Student: The target is chloroplastic FAD synthetase 1 (RIBF1) from Arabidopsis thaliana: AEGLSPVAGGIVALGKFDALHIGHRELAIQAARIGTPYLLSFVGLAEVLGWKPRAPIVAKCDRKRVLSSWASYCGNIAPVEFEIEFASVRHLNPQQFVEKLSRELRVCGVVAGENYRFGYRASGDASELVRLCKDFGISAYIINSVMDKNQVSVNTEEEDSKSKERGQVSSTRVRHALAAGDVRYVTELLGRPHRVISRTRTQDLTSKRGRISLQTSSLLNLPPGNGVYKACSLIVGDKHPISCKVIVDTSNLYIETEEERFHNSDESQEFQLLGIEFG

The starting binder is a nanobody: ELQLVESGGGLVQAGGSLTVSCAASGFTFSDYAMGWSRQAPGKERELVAAITYGGSTYYADTVKGRFTISRDNAKNTLYLQMNSLKPEDTAMYYCAAKPSYWGYDLYDDFDYWGQGTQVTVSG

Backbone model:
Amino acid sequence: AEGLSPVAGGIVALGKFDALHIGHRELAIQAARIGTPYLLSFVGLAEVLGWKPRAPIVAKCDRKRVLSSWASYCGNIAPVEFEIEFASVRHLNPQQFVEKLSRELRVCGVVAGENYRFGYRASGDASELVRLCKDFGISAYIINSVMDKNQVSVNTEEEDSKSKERGQVSSTRVRHALAAGDVRYVTELLGRPHRVISRTRTQDLTSKRGRISLQTSSLLNLPPGNGVYKACSLIVGDKHPISCKVIVDTSNLYIETEEERFHNSDESQEFQLLGIEFG
Amino acid sequence: ELQLVESGGGLVQAGGSLTVSCAASGFTFSDYAMGWSRQAPGKERELVAAITYGGSTYYADTVKGRFTISRDNAKNTLYLQMNSLKPEDTAMYYCAAKPSYWGYDLYDDFDYWGQGTQVTVSG
């Protein structure tokens, strides 16, 4: 490309940003304290590696909304996600990757977690990132892992036995909490209610006795496990959220609300996006 | 198709040792970082140890100094040598894999899991 990269002069958070959980948010916060925050993501991994991708934790169409919500933590500047095709970097060694950051992408700095790995066969670690960035004139900041401490019982005297660490906040932990149906815990790990997006036929939005029925195959991201979720919100287009109860089973998701009409004013659309917030 | 099959679990006395192993097939082993997680009844799943293709390791503080993770890349096999076992090490132990690609946290986000092997420490 002949022009400046979209991340030129910015501070780039490095990692895998599948969940956009509070650990990922912390990287963005730290980047924003230094300069213009970006998240650097890789795309095309499944094609290159020949493996079946898993359902995403955050729907692709919903990622910008989540990042925009981080503006209040990031000095009123929402971080922007920049995607690199994995095929273009797959075989670079750590030095070649840092050279690309410096000379091609022209970033001013990077932030990464303490367990960060990069380069071909994960040959580089956080200390090598710092050393190489110094060699190439890029600032590098290593950020401590965010620990799952939200069970702190500040009003109880036995907090150390019940609140002894659950470990690091991680996408694996989010996935396990979702599978268990523990949407309150998911909210703690994500720092926001989990939102599931469905691409729904407009004709299926007609409530029958206060219930909308959706197939789980219409969901664009990972739902919580089978169960009944009483404190949910339904989001239809730009409209005010509608309180609802959601029942999840293996094949279907049922939305129950006192609102009997959910019609989009644009009835010519065959499909529309529905948001379902759990908790 | 990717398969991870654990073996070697069993009953062992406190203070004893045990090795669990994981046979991997259906994928290029060198493209994956490997790990062991455990889950006791009623507890959260805990990453115990992880190892890159090149041999760099991670250990949870609860097992550091007692457990050793290793991999035999020629045999597509992952090992966990567990020494000085304690009753609190009792758990189902799961083999895990994640692609060795760019921009990941070795601690985080394993994509594939085995069915597990039970380790029970008595005494």

Numbering sequentially along each chain, how does it sit?

Tutor: Mainly through its CDR3 loop. Binder Trp102 nestles among target Phe42, Phe86, Val89 and Phe97, the following backbone pairs with target Asn115 and Arg117, and binder Asp109 and Asp111 form salt bridges with target Lys16. All structures and binding outcomes here are computed, not measured.

Student: The first trial is Tyr104Glu+Tyr107Ser. Binder Tyr104 rests on target Arg117 and Ala122, and binder Tyr107 on target Gln168. Is it worthwhile?

Tutor: Not for binding; no change is expected, so the start remains the working design. Glu104 lies against target Lys16 and Ser107 hydrogen-bonds to target Gln168, perhaps offsetting the lost contacts.

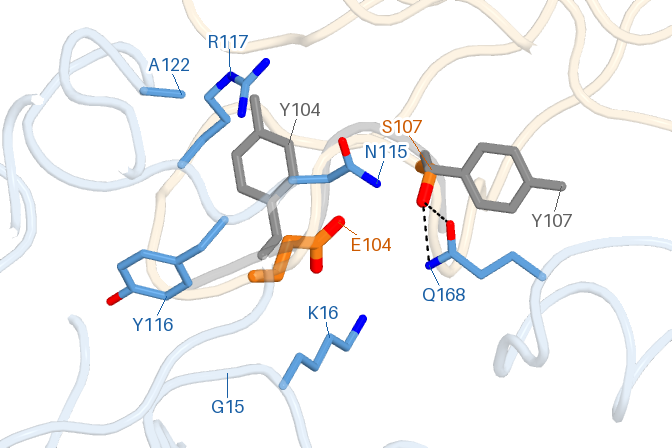
Tyr104Glu+Tyr107Ser, old side chains gray and new orange, with target Lys16, Arg117 and Gln168 in blue. These views use one predicted model apiece and draw its polar contacts as dashes; the text follows the consensus of the predictions, so the two can differ.

Student: Is Trp102Tyr, in the hydrophobic pocket around target Phe42 and Phe86, expected to improve binding?

Tutor: No, it is predicted to be about the same, and Trp102 stays. The tyrosine instead meets target Leu45, Leu49 and Trp51 and hydrogen-bonds to target Lys16, which may compensate.

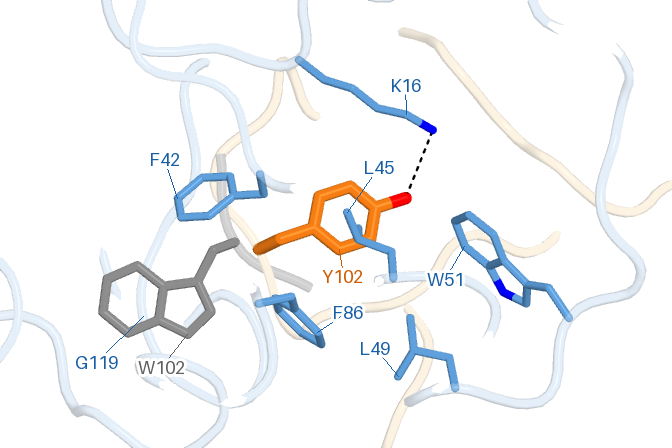
Trp102Tyr with target Lys16, Phe42, Trp51 and Phe86.

Student: Is Ser100Asp+Tyr104Phe+Tyr107Ser predicted to strengthen or weaken binding? Unlike the two tyrosines, Ser100 has no regular partner.

Tutor: Neither, by prediction, so it is dropped. Asp100 only grazes the target, Phe104 keeps the backbone bond to target Arg117, and Ser107 again bonds to target Gln168.

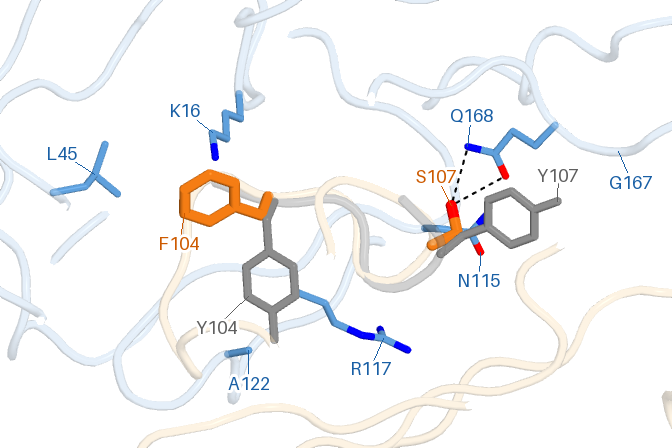
Tyr104Phe+Tyr107Ser with target Lys16, Leu45, Arg117 and Gln168.

Student: Is Gly103Ser+Tyr107Ser favourable? Gly103 makes backbone hydrogen bonds with target Lys16 and Arg117.

Tutor: Favourable in the prediction; this becomes the working design. Ser103 touches target Phe42 and hydrogen-bonds to target Tyr116, while Ser107 bonds to target Asn115 and Gln168. Small hydroxyl side chains seem to fit, though neither mutation is tested alone.

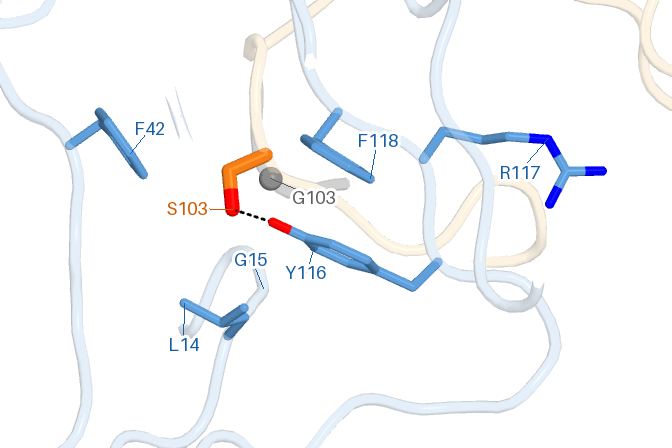
Gly103Ser with target Phe42, Tyr116 and Arg117.

Student: Is Ser100Asp+Ser103Gly an improvement on that? Ser100 now brushes target Leu45 and Phe86.

Tutor: No, a predicted step backward, so both serines stay. Asp100 reaches target Arg121, and Gly103 regains its backbone bonds but gives up target Phe42 and Tyr116. Either mutation could be responsible.

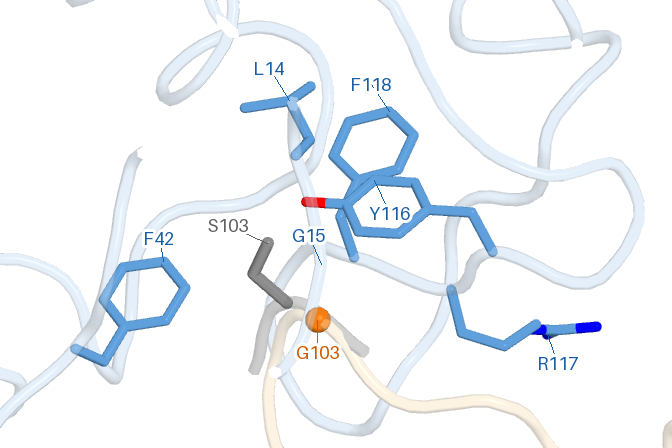
Ser103Gly with target Phe42, Tyr116 and Arg117.

Student: Would Thr52Trp+Ser56Gln+Pro99Met beat the working design? In CDR2, Thr52 touches target Arg117 and Ala122, and Ser56 hydrogen-bonds to that arginine. Binder Pro99 lies against target Leu49 and Trp51.

Tutor: Probably not; it is predicted to fall far short and is discarded. Trp52 and Met99 keep the same neighbours, but Gln56 loses the hydrogen bond and the binder shifts, possibly from the added bulk.

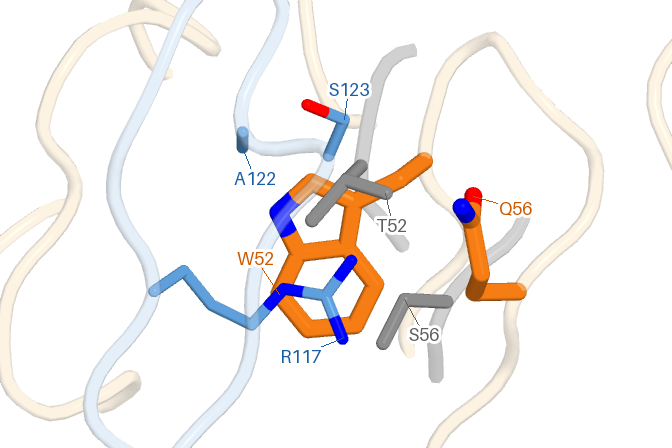
Thr52Trp+Ser56Gln with target Arg117, Ala122 and Ser123.

Student: Is Lys98Gly+Ser103Gly worth making? Lys98, in CDR3, has no consistent contact, and Ser103 holds target Tyr116.

Tutor: No change in binding is expected, so it is left aside. Gly98 finds no partner, and Gly103 bonds to the backbone of target Lys16. Evidently Ser103 is not always needed.

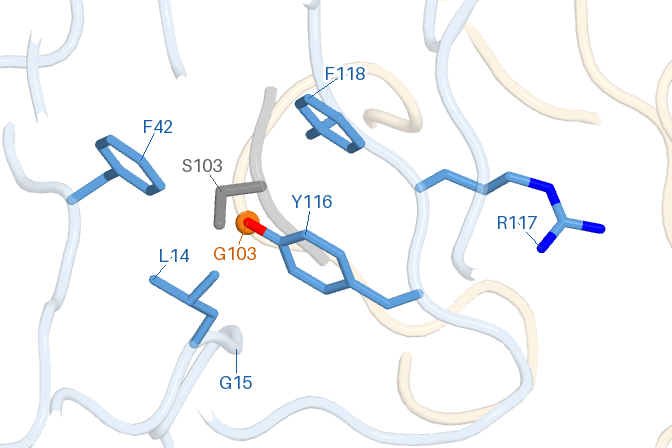
Ser103Gly with target Phe42, Tyr116 and Phe118.

Student: Is the nanobody predicted to bind better with Asp31Tyr+Tyr104Phe? Asp31, in CDR1, touches target Leu49 and forms a salt bridge with target Arg90. Tyr104 still rests on target Arg117 and Ala122.

Tutor: Yes, better as modelled, and both carry forward. Tyr31 keeps the leucine contact without the salt bridge, and Phe104 keeps its predecessor's contacts. More hydrophobic character may help, but the contacts don't explain the gain.

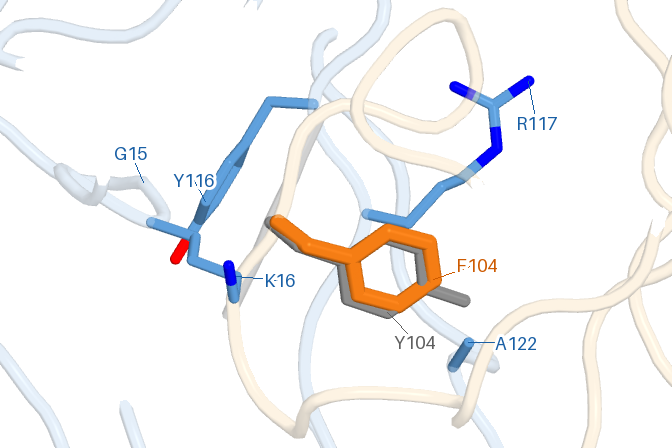
Tyr104Phe with target Lys16, Arg117 and Ala122.

Student: Is Tyr32Met+Tyr53Glu+Ser103Asp+Asp105Ser expected to strengthen or weaken binding? Tyr32 hydrogen-bonds to target Trp51, Tyr53 leans on target Arg121, Ser103 touches target Phe42 and Tyr116, and Asp105 skims target Asn115.

Tutor: It is predicted to weaken it greatly and is dropped. No reliable binding arrangement emerges, so there are no contacts to interpret. Placing a charge beside target Phe42 and removing two aromatic rings are plausible costs.

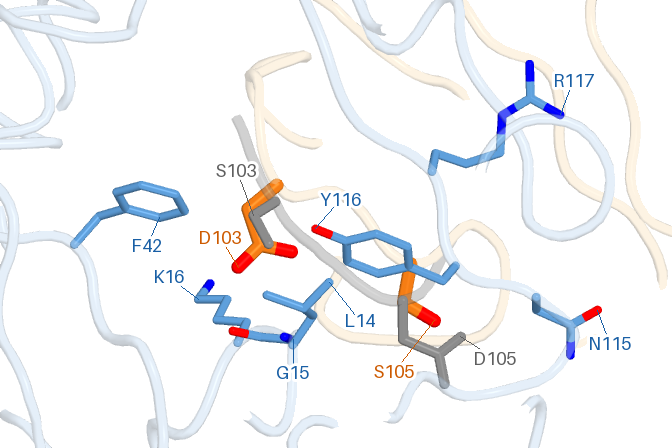
Ser103Asp+Asp105Ser with target Phe42, Asn115 and Tyr116.

Student: Is Tyr31Asp+Ser103Gly+Asp109Glu favourable? It combines two reversions with lengthening Asp109, which forms salt bridges with target Lys16, Arg54 and Arg175.

Tutor: Unfavourable, as modelled, so nothing is kept. Asp31 hardly reaches the target, and Gly103 returns to backbone bonding. Glu109 retains only the lysine bridge and presses against target Asp18, where like charges may repel.

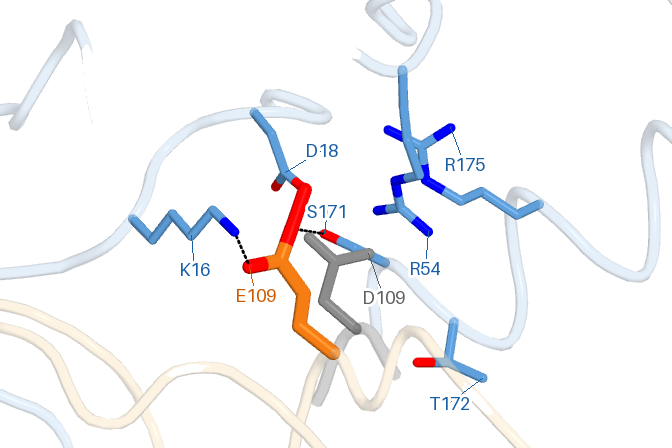
Asp109Glu with target Lys16, Asp18, Arg54 and Arg175.

Student: Is Ser30Asp+Tyr53Ser+Ser100Asn+Ser103Gly+Asp108Glu an improvement? Ser30, in CDR1, has no stable contact, and Ser100 grazes target Leu45 and Trp51. Binder Tyr53 and Ser103 sit as before, while Asp108 hydrogen-bonds to target His21, Ser171 and Thr172.

Tutor: Yes, a predicted improvement, and the new working design. Asp30 forms a salt bridge with target Arg121, which also hydrogen-bonds to binder Ser53 and Gly54. Asn100 bonds to target Lys16, Gly103 pairs with target Arg117, and Glu108 merely touches target Ser170. The new polar network probably outweighs the losses, but the credit cannot be divided.

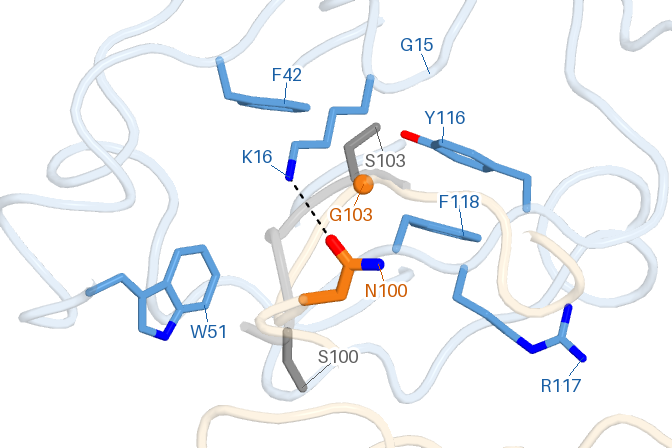
Ser100Asn+Ser103Gly with target Lys16, Trp51, Tyr116 and Arg117.

Student: Would Gly35Ser+Asn100Leu beat that? Gly35, in CDR1, makes no lasting contact, and Asn100 has its bond to target Lys16.

Tutor: Probably not; predicted binding falls sharply, so it is rejected. Ser35 finds no partner, and Leu100 only skims target Trp51 and Ala122. Leucine's side chain cannot hydrogen-bond, which may explain the drop.

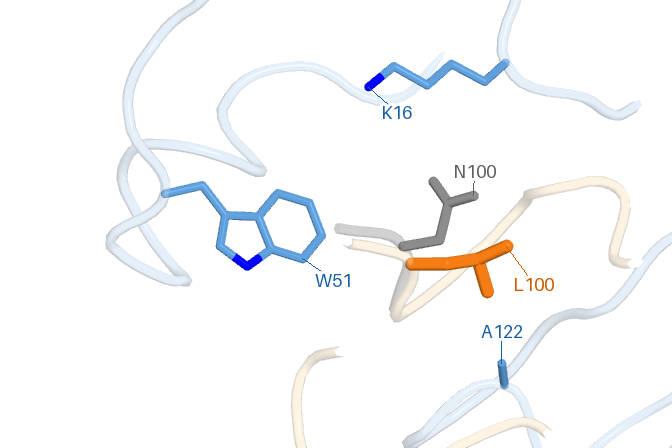
Asn100Leu with target Lys16, Trp51 and Ala122.

Student: Is Asn100Ser+Glu108Tyr worth it? Those residues meet target Lys16 and Ser170, respectively.

Tutor: Probably not; a large loss is predicted, and the working design stands. Ser100 just brushes target Trp51, Tyr108 has no dependable contact, and binder Thr52 loses target Arg117 and Ala122. Serine may be too short to reach the lysine.

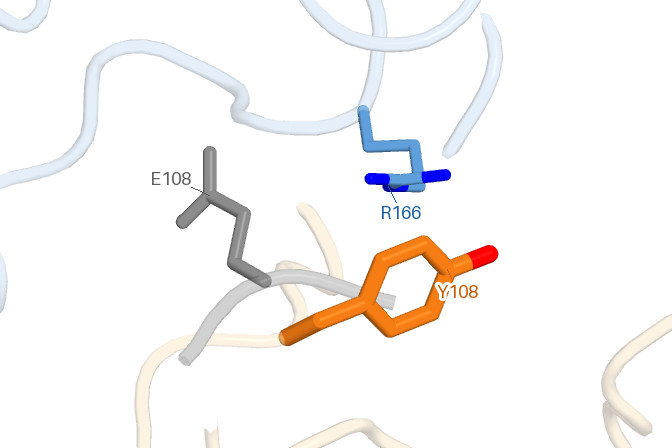
Glu108Tyr with target Arg166, the old binder overlaid on the new pose.

Student: Is predicted binding better with Tyr31Leu+Gly54Tyr? Tyr31 now touches target Leu49 and Trp51 and hydrogen-bonds to target Arg90. Gly54 pairs with the backbone of target Arg121.

Tutor: No, it is computed to be far worse and is dropped. The binder shifts, putting Leu31 against target Tyr120 and Tyr54 against target Ser123, and CDR2 loses hydrogen bonds to target Arg121 and Ala122. A ring may not fit where glycine approaches so closely.

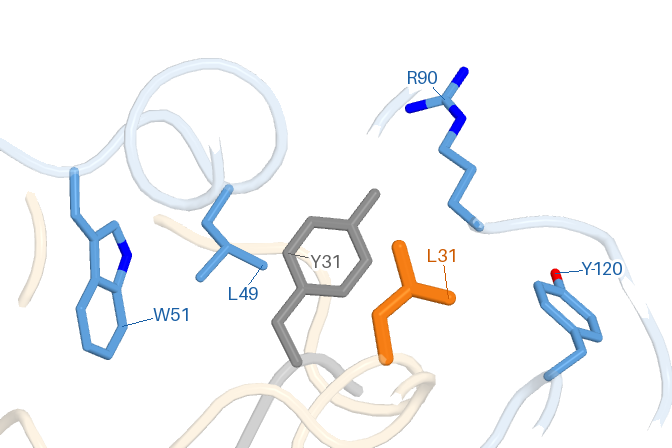
Tyr31Leu with target Leu49, Trp51, Arg90 and Tyr120.

Student: Is Gly35Ser+Asn100Tyr expected to strengthen or weaken binding? Again, only Asn100 has a partner, target Lys16.

Tutor: It is predicted to weaken it greatly, so neither is kept. Tyr100 rests on target Ala122 without the lysine bond. That loss is a likely cause, although Ser35, still without a contact, could do indirect harm.

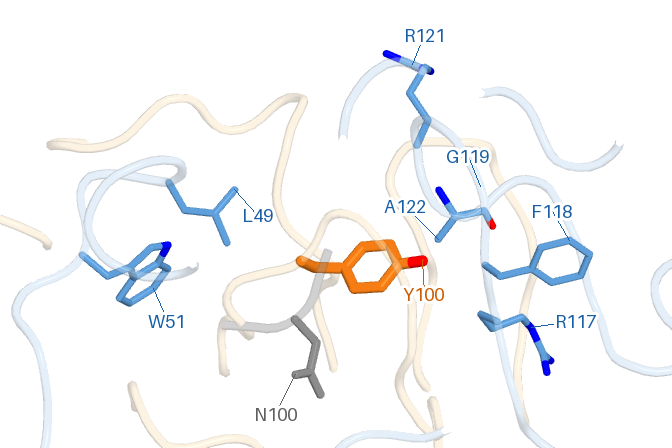
Asn100Tyr with target Trp51, Arg121 and Ala122.

Student: Which design is best overall?

Tutor: The one carrying Ser30Asp+Asp31Tyr+Tyr53Ser+Ser100Asn+Tyr104Phe+Tyr107Ser+Asp108Glu, with Gly103 restored. Its interface is confidently modelled, and it is predicted to bind far better than the start.

Its sequence is: ELQLVESGGGLVQAGGSLTVSCAASGFTFDYYAMGWSRQAPGKERELVAAITSGGSTYYADTVKGRFTISRDNAKNTLYLQMNSLKPEDTAMYYCAAKPNYWGFDLSEDFDYWGQGTQVTVSG

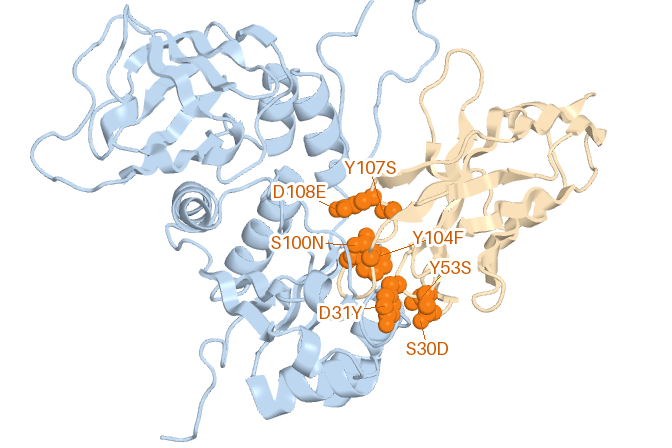
The final complex, target pale blue and binder pale orange, with side chains that differ from the start as orange spheres.

Student: So what does this target want from a binder?

Tutor: The predictions favour an aromatic centre surrounded by polar contacts. Binder Trp102 occupies the pocket around target Phe42 and Phe86, although tyrosine does about as well in the starting design. Binder Tyr31 and Tyr101 cover target Leu49 and Trp51. The backbone of binder residues 103, 104 and 106 pairs with target Arg117 and Asn115, with glycine or serine suitable at 103.

Around that centre, they favour Asn100 for target Lys16, a small hydroxyl at 107 for target Asn115 and Gln168, and small CDR2 residues beside target Arg117 and Arg121. Binder aspartates 30, 109 and 111 meet target Arg121, Arg173 and Arg54, respectively.

They argue against replacing Asn100, adding bulk at binder positions 52, 54 or 56, charging 103, or lengthening Asp109. Each warning comes from combined mutations, so none is pinned to a single residue.